The surface that the binder covered was mostly loop, running through the C-terminal part of an SH3b domain-containing protein from Streptomyces. It mixed hydrophobic side chains with a tail rich in serine and threonine. The binder was a nanobody. All structures and binding effects described here were computed, not measured.

Target sequence: MEKSRRALVVAAALATAVLTTGPAHAAAPGTITGDGVRIRSCPATSTDCRVLATANRGDAVSIHCLEGHAPGLWFKVKHTRSGKTGYVSGSYLRTTSSSIPFC

Starting nanobody: QVQLQESGGGLVQAGGSLRLSCAASGYIFGIFFMGWYRQAPGKEREFVAAILRGGSTKYADSVKGRFTISRDNAKNTVYLQMNSLKPEDTAVYYCAALARTPGFKNYWGQGTQVTVSS

Here is the predicted structure of the unmutated complex.
Amino acid sequence: MEKSRRALVVAAALATAVLTTGPAHAAAPGTITGDGVRIRSCPATSTDCRVLATANRGDAVSIHCLEGHAPGLWFKVKHTRSGKTGYVSGSYLRTTSSSIPFC
Amino acid sequence: QVQLQESGGGLVQAGGSLRLSCAASGYIFGIFFMGWYRQAPGKEREFVAAILRGGSTKYADSVKGRFTISRDNAKNTVYLQMNSLKPEDTAVYYCAALARTPGFKNYWGQGTQVTVSS
């Protein structure tokens, strides 16, 4: 354990990544239901939540979790075509899954 | 279409308790999310608590440890048990449901007044 305090920092970073990736639920399949739908960095339409990708009707997504915000509902998804992970409004999302956890 | 009917609101002294009920009818098999939101005078509507079809729950930080959401599937009713009430909890409480259609659709009740007197 006399590995330098610098090595401990690297190990802590790896442990942090492991601790944040626990597999609570399998991602659910979903489909985008509108054109020009924005996948955002956070669950709001403000400019602080920058656009990471634009999706179109029929685009496949993997749905990880949902955020309950008033008045809307946002889903954290991986957009298959762009490879981006971000938030999309539930108004533009279709899925048959009944098992989507909270984020 | 989903219809939501709230009940159980009223006037209570600080430190007291109330239990809100929200009964769902209509297209209930599509519901996967039911929850409670509240709106105080001059403020925006805010999330309070929700329960998913699978039983997972979520609470706003301001109510954790004091409020409990539960569901009776046989009655298609969710409950919000509100303990240790504070004047800051005074608001109109709205039941909400999210139902799966092509996409998702929100349904809201008419609201029930909760008033906590000091």
């Amino acid at each position: 354990m006399e590995k330098s305090r610098r090595a401990l920092v690297v190990a802590a970073a790896l442990a942090t990544a492991v601790l944040t990736t626990g597999p609570a639920h399998a991602a659910a399949p979903g489909t985008i239901t509108g054109d020009g739908v924005r996948i955002r960095s956070c669950p709001a339409t403000s400019t602080d939540c920058r656009v990471l990708a634009t999706a179109n009707r029929g685009d496949a997504v993997s749905i990880h979790c949902l955020e309950g915000h008033a008045p809307g509902l946002w889903f954290k998804v991986k957009h298959t075509r762009s490879g981006k992970t971000g938030y999309v409004s539930g108004s533009y999302l279709r899925t048959t899954s009944s098992s989507i956890p909270f984020c | 279409q989903v219809q939501l009917q709230e009940s159980g609101g009223g006037l209570v002294q600080a430190g007291g308790s109330l239990r809100l009920s929200c009964a769902a009818s209509g297209y209930i098999f599509g519901i996967f999310f039911m929850g409670w939101y509240r709106q105080a005078p001059g403020k925006e509507r805010e999330f309070v608590a929700a329960i998913l079809r699978g039983g997972s729950t979520k609470y706003a930080d301001s109510v954790k440890g004091r409020f409990t959401i539960s569901r009776d599937n046989a009655k298609n009713t969710v409950y919000l048990q509100m303990n240790s009430l504070k004047p800051e909890d005074t608001a109109v409480y709205y039941c909400a449901a999210l139902a799966r259609t092509p996409g998702f659709k929100n349904y809201w009740g008419q609201g029930t007044q909760v008033t906590v007197s000091s």

Residues were numbered sequentially along each chain, not by an antibody scheme. At the start, the binder's Phe33 (CDR1) and Ala50, Leu52, Ser56 and Lys58 (CDR2) gathered around target Phe102. In CDR3, Leu98 met target Leu73, while Arg100 and Phe104 lay along the tail and neighbouring residues. This starting sequence was the first working design.

## Round 1: position 58

With lysine 58 changed to phenylalanine, the predicted bond with the target was weaker than in the working design. The lysine had formed a salt bridge with target Glu67 and leaned against target Phe102. A phenyl ring cannot pair with a carboxylate, which may explain the loss, though the variant could not be placed reliably.

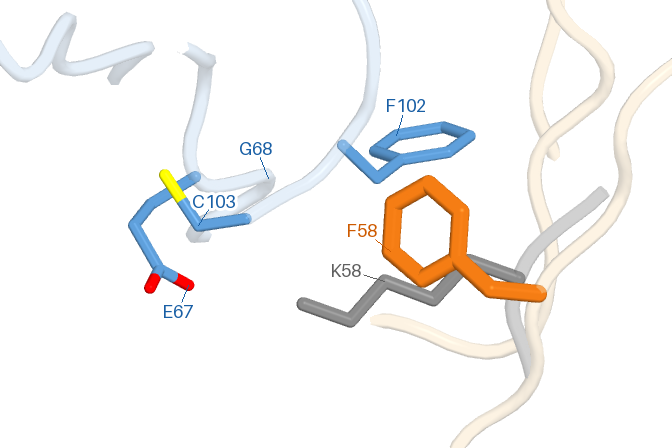
Lysine 58 to phenylalanine, overlaid on the earlier pose near target Glu67 and Phe102, with the old side chain gray, the new one orange and target residues blue. In every panel, a dashed line is a polar contact in that particular model; the description keeps to bonds found in a majority of the models.

## Round 2: position 57

The binder with threonine 57 changed to asparagine was predicted to be a comparable hit to the working design, and was not kept. This CDR2 threonine had only grazed target Phe102, so there was probably little to lose. The asparagine's contacts remained uncertain.

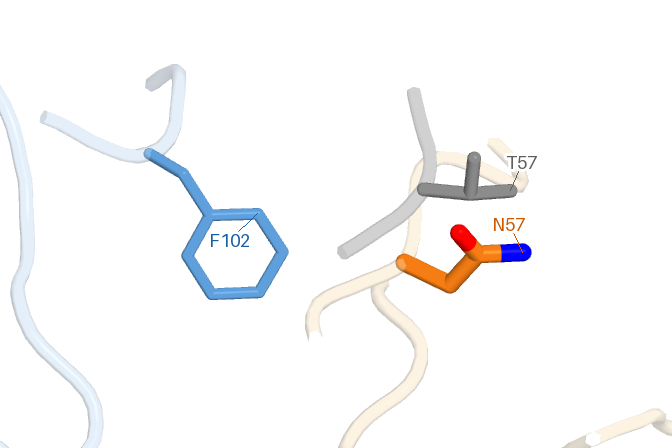
Threonine 57 to asparagine, beside target Phe102.

## Round 3: positions 32 and 52

Grafting phenylalanine 32 to tyrosine and leucine 52 to arginine onto the working design loosened its predicted grip. Phe32, in CDR1, had rested on target Leu66, and Leu52 on target Leu66, Pro101 and Phe102. A charge amid those nonpolar groups could be costly, but no dependable pose emerged and the changes were not separated.

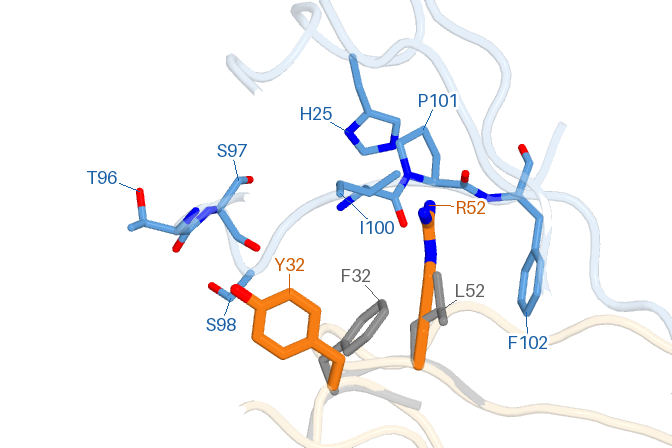
Phenylalanine 32 to tyrosine and leucine 52 to arginine, overlaid on the earlier pose near target Ser98, Ile100, Pro101 and Phe102.

## Round 4: positions 53 and 58

In the variant changing arginine 53 to alanine and lysine 58 to histidine, computed binding was weaker. Arg53, in CDR2, had merely brushed target Ser98. Histidine is shorter than lysine and mostly uncharged, so losing the link to target Glu67 was a plausible cause, although the new arrangement was unresolved.

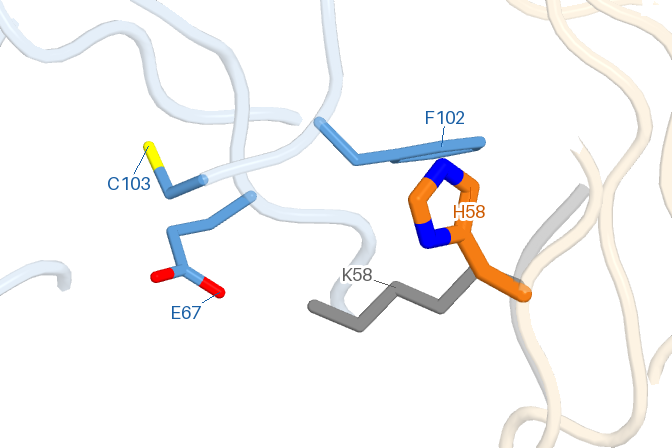
Lysine 58 to histidine, overlaid on the earlier pose near target Glu67, Phe102 and Cys103.

## Round 5: position 103

Changing glycine 103 to valine gave a hit predicted to match the working design, and it was not adopted. This CDR3 glycine had sat at the fringe of target Leu93 and Arg94. A small side chain seemed tolerable, but its position could not be established.

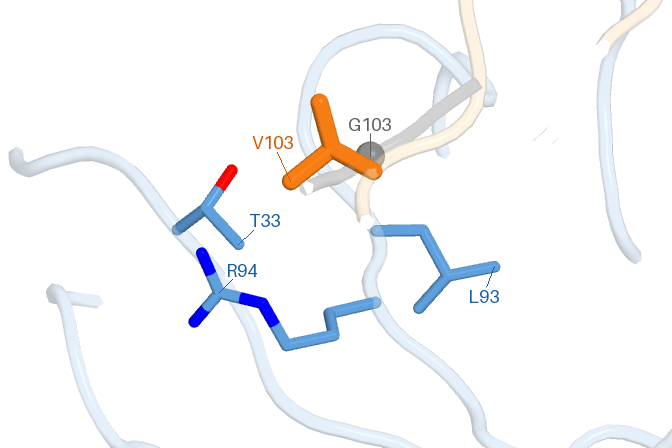
Glycine 103 to valine, near target Thr33, Leu93 and Arg94.

## Round 6: positions 50 and 58

Introducing alanine 50 to serine with lysine 58 to glutamine loosened the modelled grip. Both original residues had touched target Phe102. Serine added polarity beside that ring, and glutamine removed the charge facing target Glu67. Either could have mattered, and there was no trustworthy pose to consult.

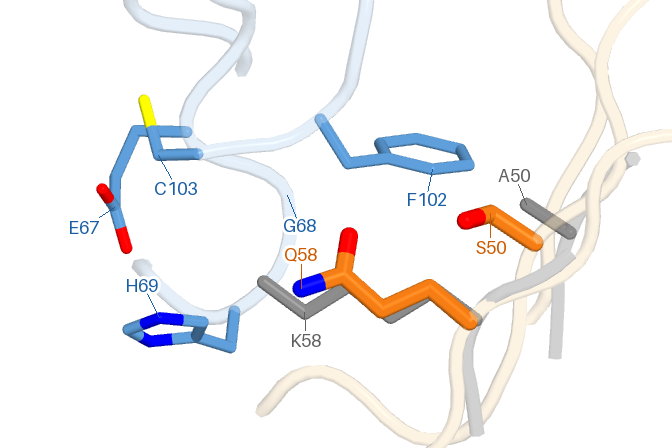
Lysine 58 to glutamine and alanine 50 to serine, near target Glu67, His69 and Phe102.

## Round 7: position 32

With phenylalanine 32 changed to asparagine, the predicted bond was about as strong as before, and the working design stayed. The ring's contact with target Leu66 gave way to glancing contacts with target Leu66, Ser98 and Ile100. The phenylalanine had apparently contributed little.

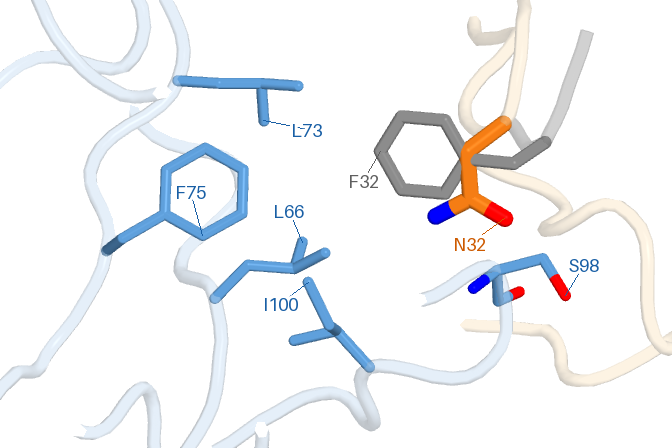
Phenylalanine 32 to asparagine, near target Leu66, Ser98 and Ile100.

## Round 8: position 50

The binder with alanine 50 changed to tyrosine was a weaker predicted hit. Alanine's methyl group had fitted against target Phe102. A large ring probably lacked room there, though the modelling settled on no clear placement.

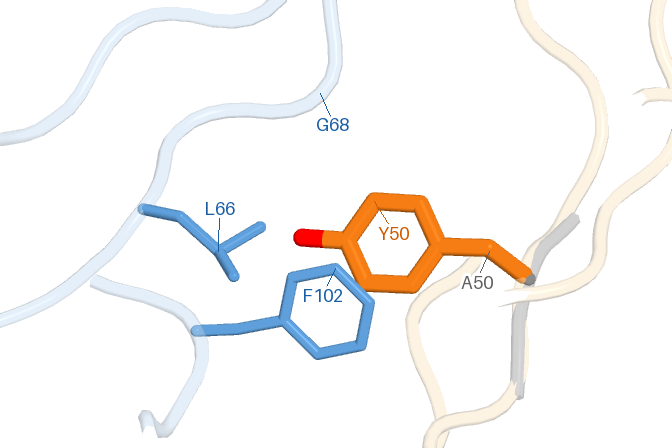
Alanine 50 to tyrosine, overlaid on the earlier pose near target Leu66, Gly68 and Phe102.

## Round 9: positions 32 and 56

Grafting phenylalanine 32 to arginine and serine 56 to asparagine onto the working design loosened its computed hold. Phe32 had met target Leu66, and Ser56 target Phe102. Since asparagine had been tolerated at 32, losing the ring seemed an insufficient explanation. Arginine's charge or the change at 56 might have contributed, but the new contacts were unknown.

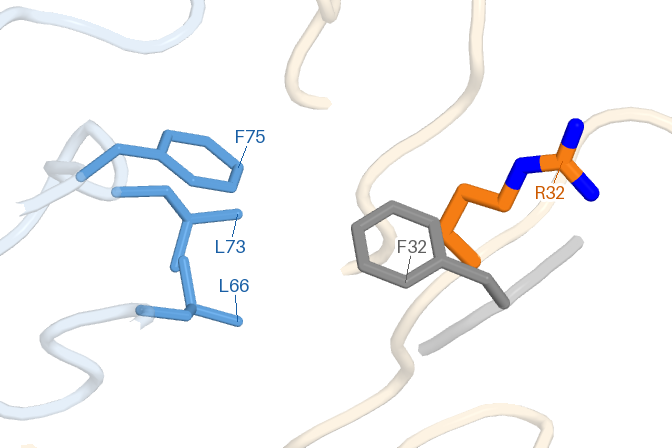
Phenylalanine 32 to arginine, near target Leu66, Leu73 and Phe75.

## Round 10: positions 52 and 103

In the variant changing leucine 52 to phenylalanine and glycine 103 to histidine, the predicted bond was weaker. Leu52 had nestled among target Leu66, Pro101 and Phe102, while Gly103 skirted target Leu93 and Arg94. Both replacements added bulk, so crowding was possible at either site. The pose was too uncertain to say.

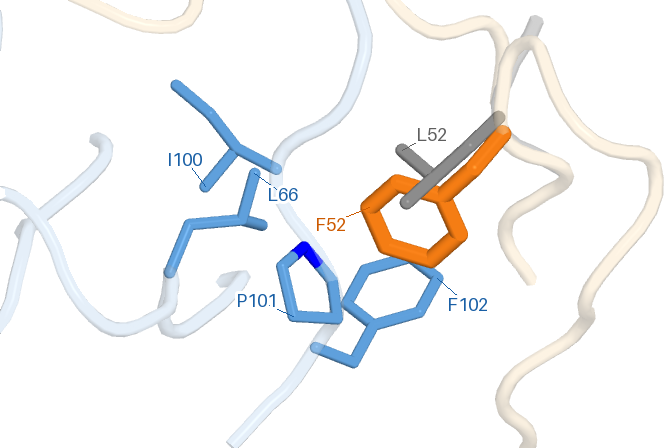
Leucine 52 to phenylalanine, overlaid on the earlier pose near target Leu66, Pro101 and Phe102.

## Round 11: positions 98 and 103

The binder with leucine 98 changed to phenylalanine and glycine 103 to serine was a stronger predicted hit, and became the working design. Leu98 had touched target Leu73, whereas the broader ring also covered target Gly72. Ser103 made a hydrogen bond to the backbone of target Ser91, which glycine had not, and binder Phe32 gained contact with target Leu73. Both the wider nonpolar contact and the hydrogen bond may have helped.

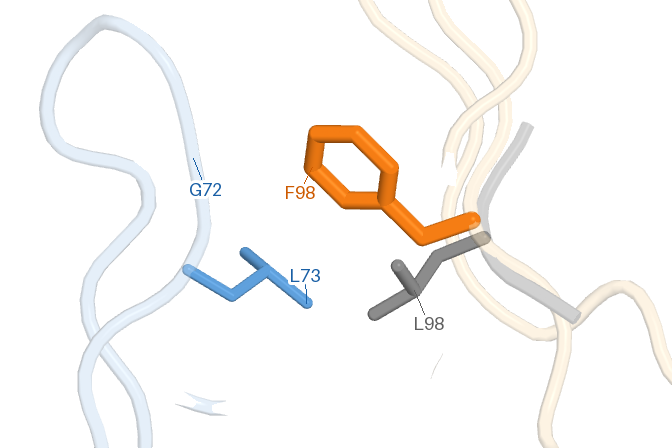
Leucine 98 to phenylalanine, beside target Gly72 and Leu73.

## Round 12: positions 33 and 100

Adding phenylalanine 33 to glutamate and arginine 100 to threonine loosened the predicted grip. Phe33 had by now spanned target Leu66, Gly68, Leu73 and Phe102, and glutamate kept only Leu73. Arg100 had stretched along target Thr95 to Ser98, while threonine met target Phe75 and hydrogen-bonded to the backbone of target Thr95. Binder Phe104 also lost target Phe75 and Leu93. The lost nonpolar contacts probably outweighed the gains.

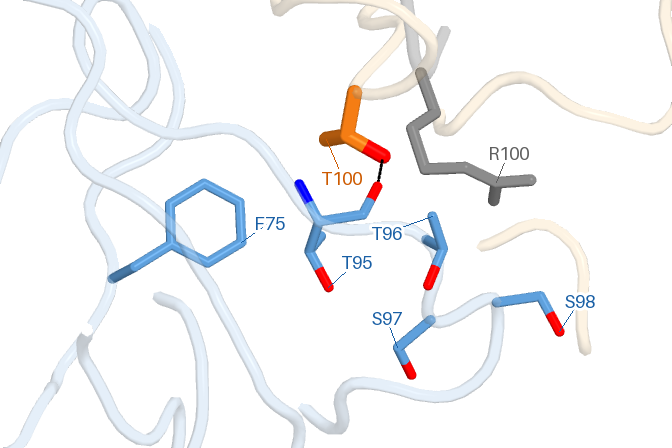
Arginine 100 to threonine, near target Phe75 and Thr95 to Ser98.

## Round 13: positions 33 and 52

With phenylalanine 33 changed to leucine and leucine 52 to lysine, modelled binding was weaker. Of the ring's partners, Leu33 retained only target Phe102. Lys52 kept Phe102 too, but traded target Pro101 for a hydrogen bond to the backbone of target Ile100. Binder Lys58 regained its salt bridge with target Glu67, absent from the working design. These polar gains apparently did not repay the lost hydrophobic contact.

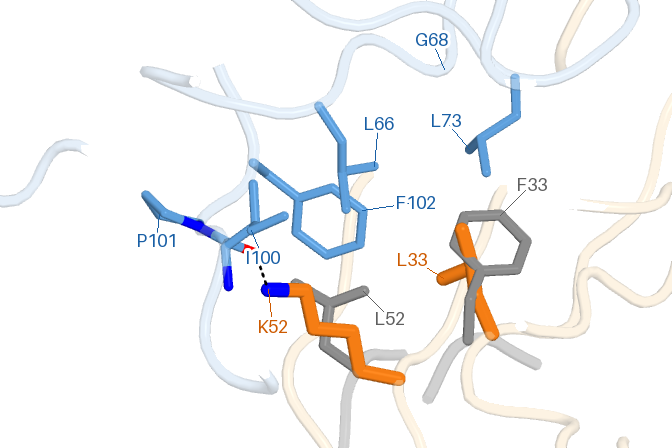
Phenylalanine 33 to leucine and leucine 52 to lysine, near target Leu66, Leu73, Ile100 and Phe102.

## Round 14: positions 56 and 102

Changing serine 56 to tyrosine and proline 102 to glycine gave a comparable predicted hit, which was not carried forward. Tyr56 extended serine's contact with target Phe102 to Ile100 and Pro101. In CDR3, glycine skimmed target Leu93 and Arg94 as proline had. Elsewhere, binder Phe32 lost target Leu73 and binder Phe33 lost target Leu66, so gains and losses may have cancelled.

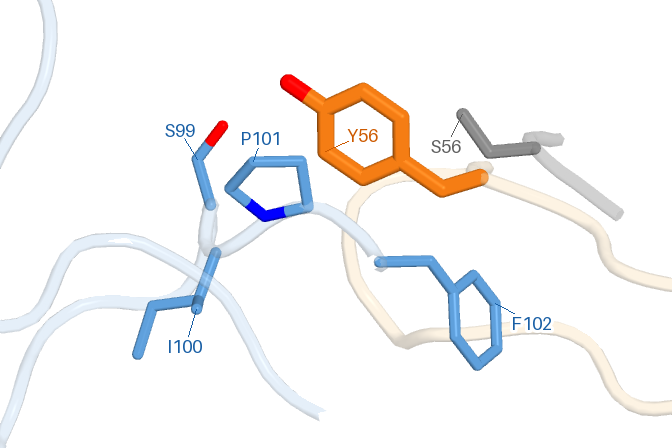
Serine 56 to tyrosine, beside target Ile100, Pro101 and Phe102.

## Round 15: position 32

Grafting phenylalanine 32 to tyrosine onto the working design improved its predicted grip, and the change was kept. The phenylalanine had leaned on target Leu73. Tyrosine instead lay against target Leu66 and Ser98 and hydrogen-bonded to the backbone of target Ile100, suggesting that its hydroxyl helped secure the tail. The framework contacts shifted too, with Tyr37 bonding to the backbone of target Gly68 and Phe47 meeting target His69. In hindsight, round 3 probably suffered from its arginine, although the background differed.

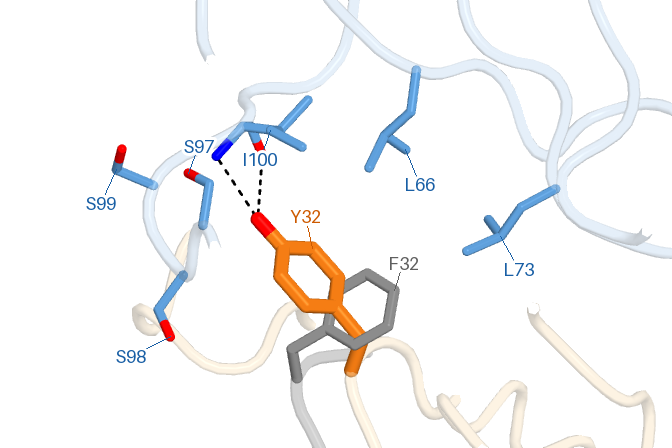
Phenylalanine 32 to tyrosine, near target Leu66, Leu73, Ser98 and Ile100.

## Round 16: position 50

In the alanine 50 to phenylalanine variant, the predicted bond was far weaker than in the working design. Ala50 was by then only lightly touching target Phe102, and the variant had no credible pose. Together with round 8, this suggested a space too tight for a ring, with or without a hydroxyl.

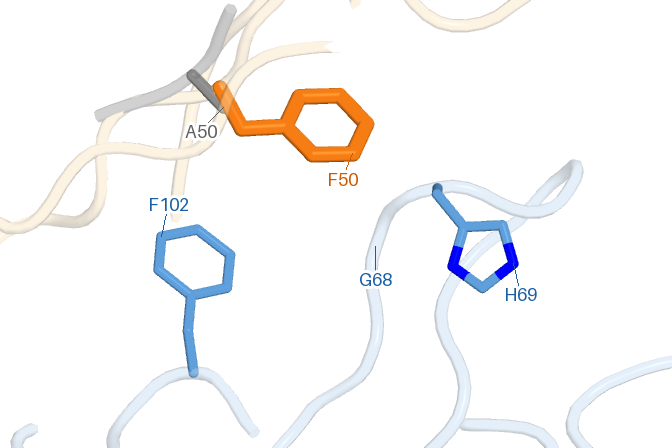
Alanine 50 to phenylalanine, near target Gly68, His69 and Phe102.

## Round 17: position 102

The binder with proline 102 changed to tyrosine was a stronger predicted hit and became the working design. Proline had by now settled against target Arg94, and tyrosine kept that contact while reaching target Thr33. A broad ring suits arginine's long side chain, and the added surface seemed to outweigh a hydrogen bond lost between binder Ser103 and target Thr33.

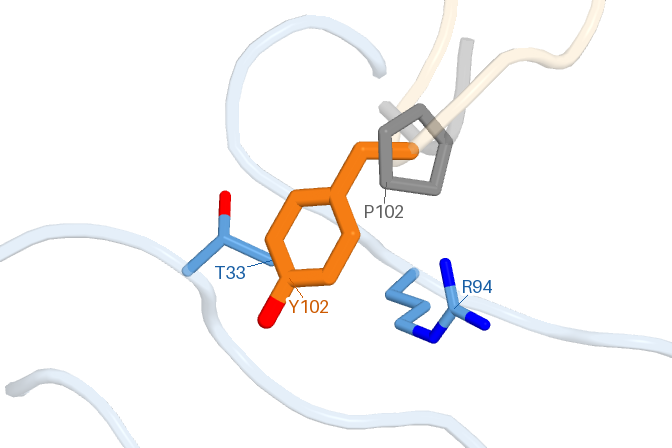
Proline 102 to tyrosine, beside target Thr33 and Arg94.

## Round 18: position 33

Changing phenylalanine 33 to leucine loosened the computed grip, and was not kept. The ring had bridged target Gly68, Leu73 and Phe102, but leucine reached only Phe102. Binder Tyr32 also exchanged its hydrogen bonds to the backbone of target Ser98 and Ile100 for one to target Ser97. Hydrophobicity alone seemed insufficient here without the ring's reach.

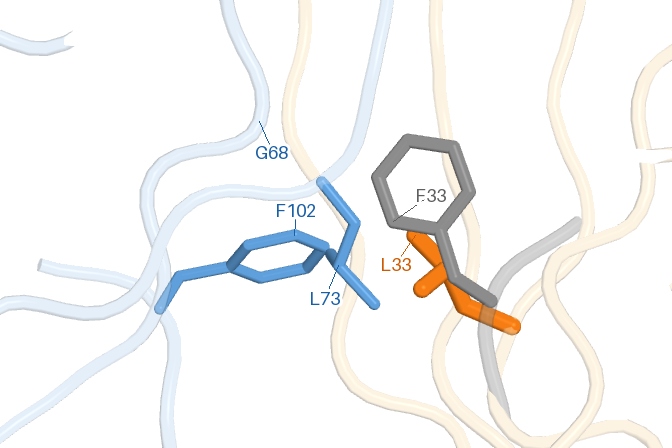
Phenylalanine 33 to leucine, near target Gly68, Leu73 and Phe102.

## The design and its target

The best design came from round 17 and was predicted to bind far better than the start, with a confidently modelled interface. It carried phenylalanine 32 to tyrosine, leucine 98 to phenylalanine, proline 102 to tyrosine and glycine 103 to serine.

Final nanobody: QVQLQESGGGLVQAGGSLRLSCAASGYIFGIYFMGWYRQAPGKEREFVAAILRGGSTKYADSVKGRFTISRDNAKNTVYLQMNSLKPEDTAVYYCAAFARTYSFKNYWGQGTQVTVSS

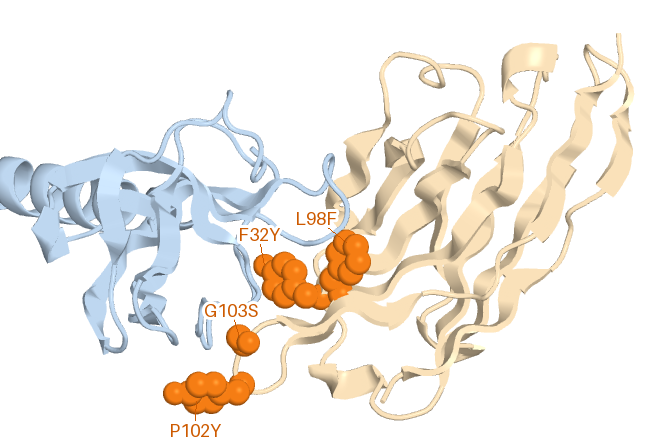
The final complex, with the target pale blue, the binder pale orange and side chains that differ from the start as orange spheres.

The predictions favored aromatic residues on the binder: Phe33 bridging target Leu73 and Phe102, Tyr32 bonding to the tail's backbone, and Tyr102 against target Thr33 and Arg94. Phe98 over target Gly72 and Leu73 and Ser103 at target Ser91 were favored as a pair. Binder Phe104, never varied, covered target Leu73, Phe75, Gly90 and Thr95. Binder Arg100 bonded to the backbone of target Thr95 and Ser97, while framework Tyr37, Phe47 and Trp108 met the target loop from Gly68 to Pro71.

Around target Phe102, the predictions favored keeping the binder's small Ala50, aliphatic Leu52 and long, charged Lys58. The case for Leu52 rested only on paired changes, and Lys58 finally bonded to the backbone of target Cys103, so its value may not have depended on the salt bridge. The changes to avoid most clearly were rings at binder position 50, leucine at 33 and phenylalanine at 58. Charges at 32, 33 and 52 also fared poorly in the predictions, though always alongside another change.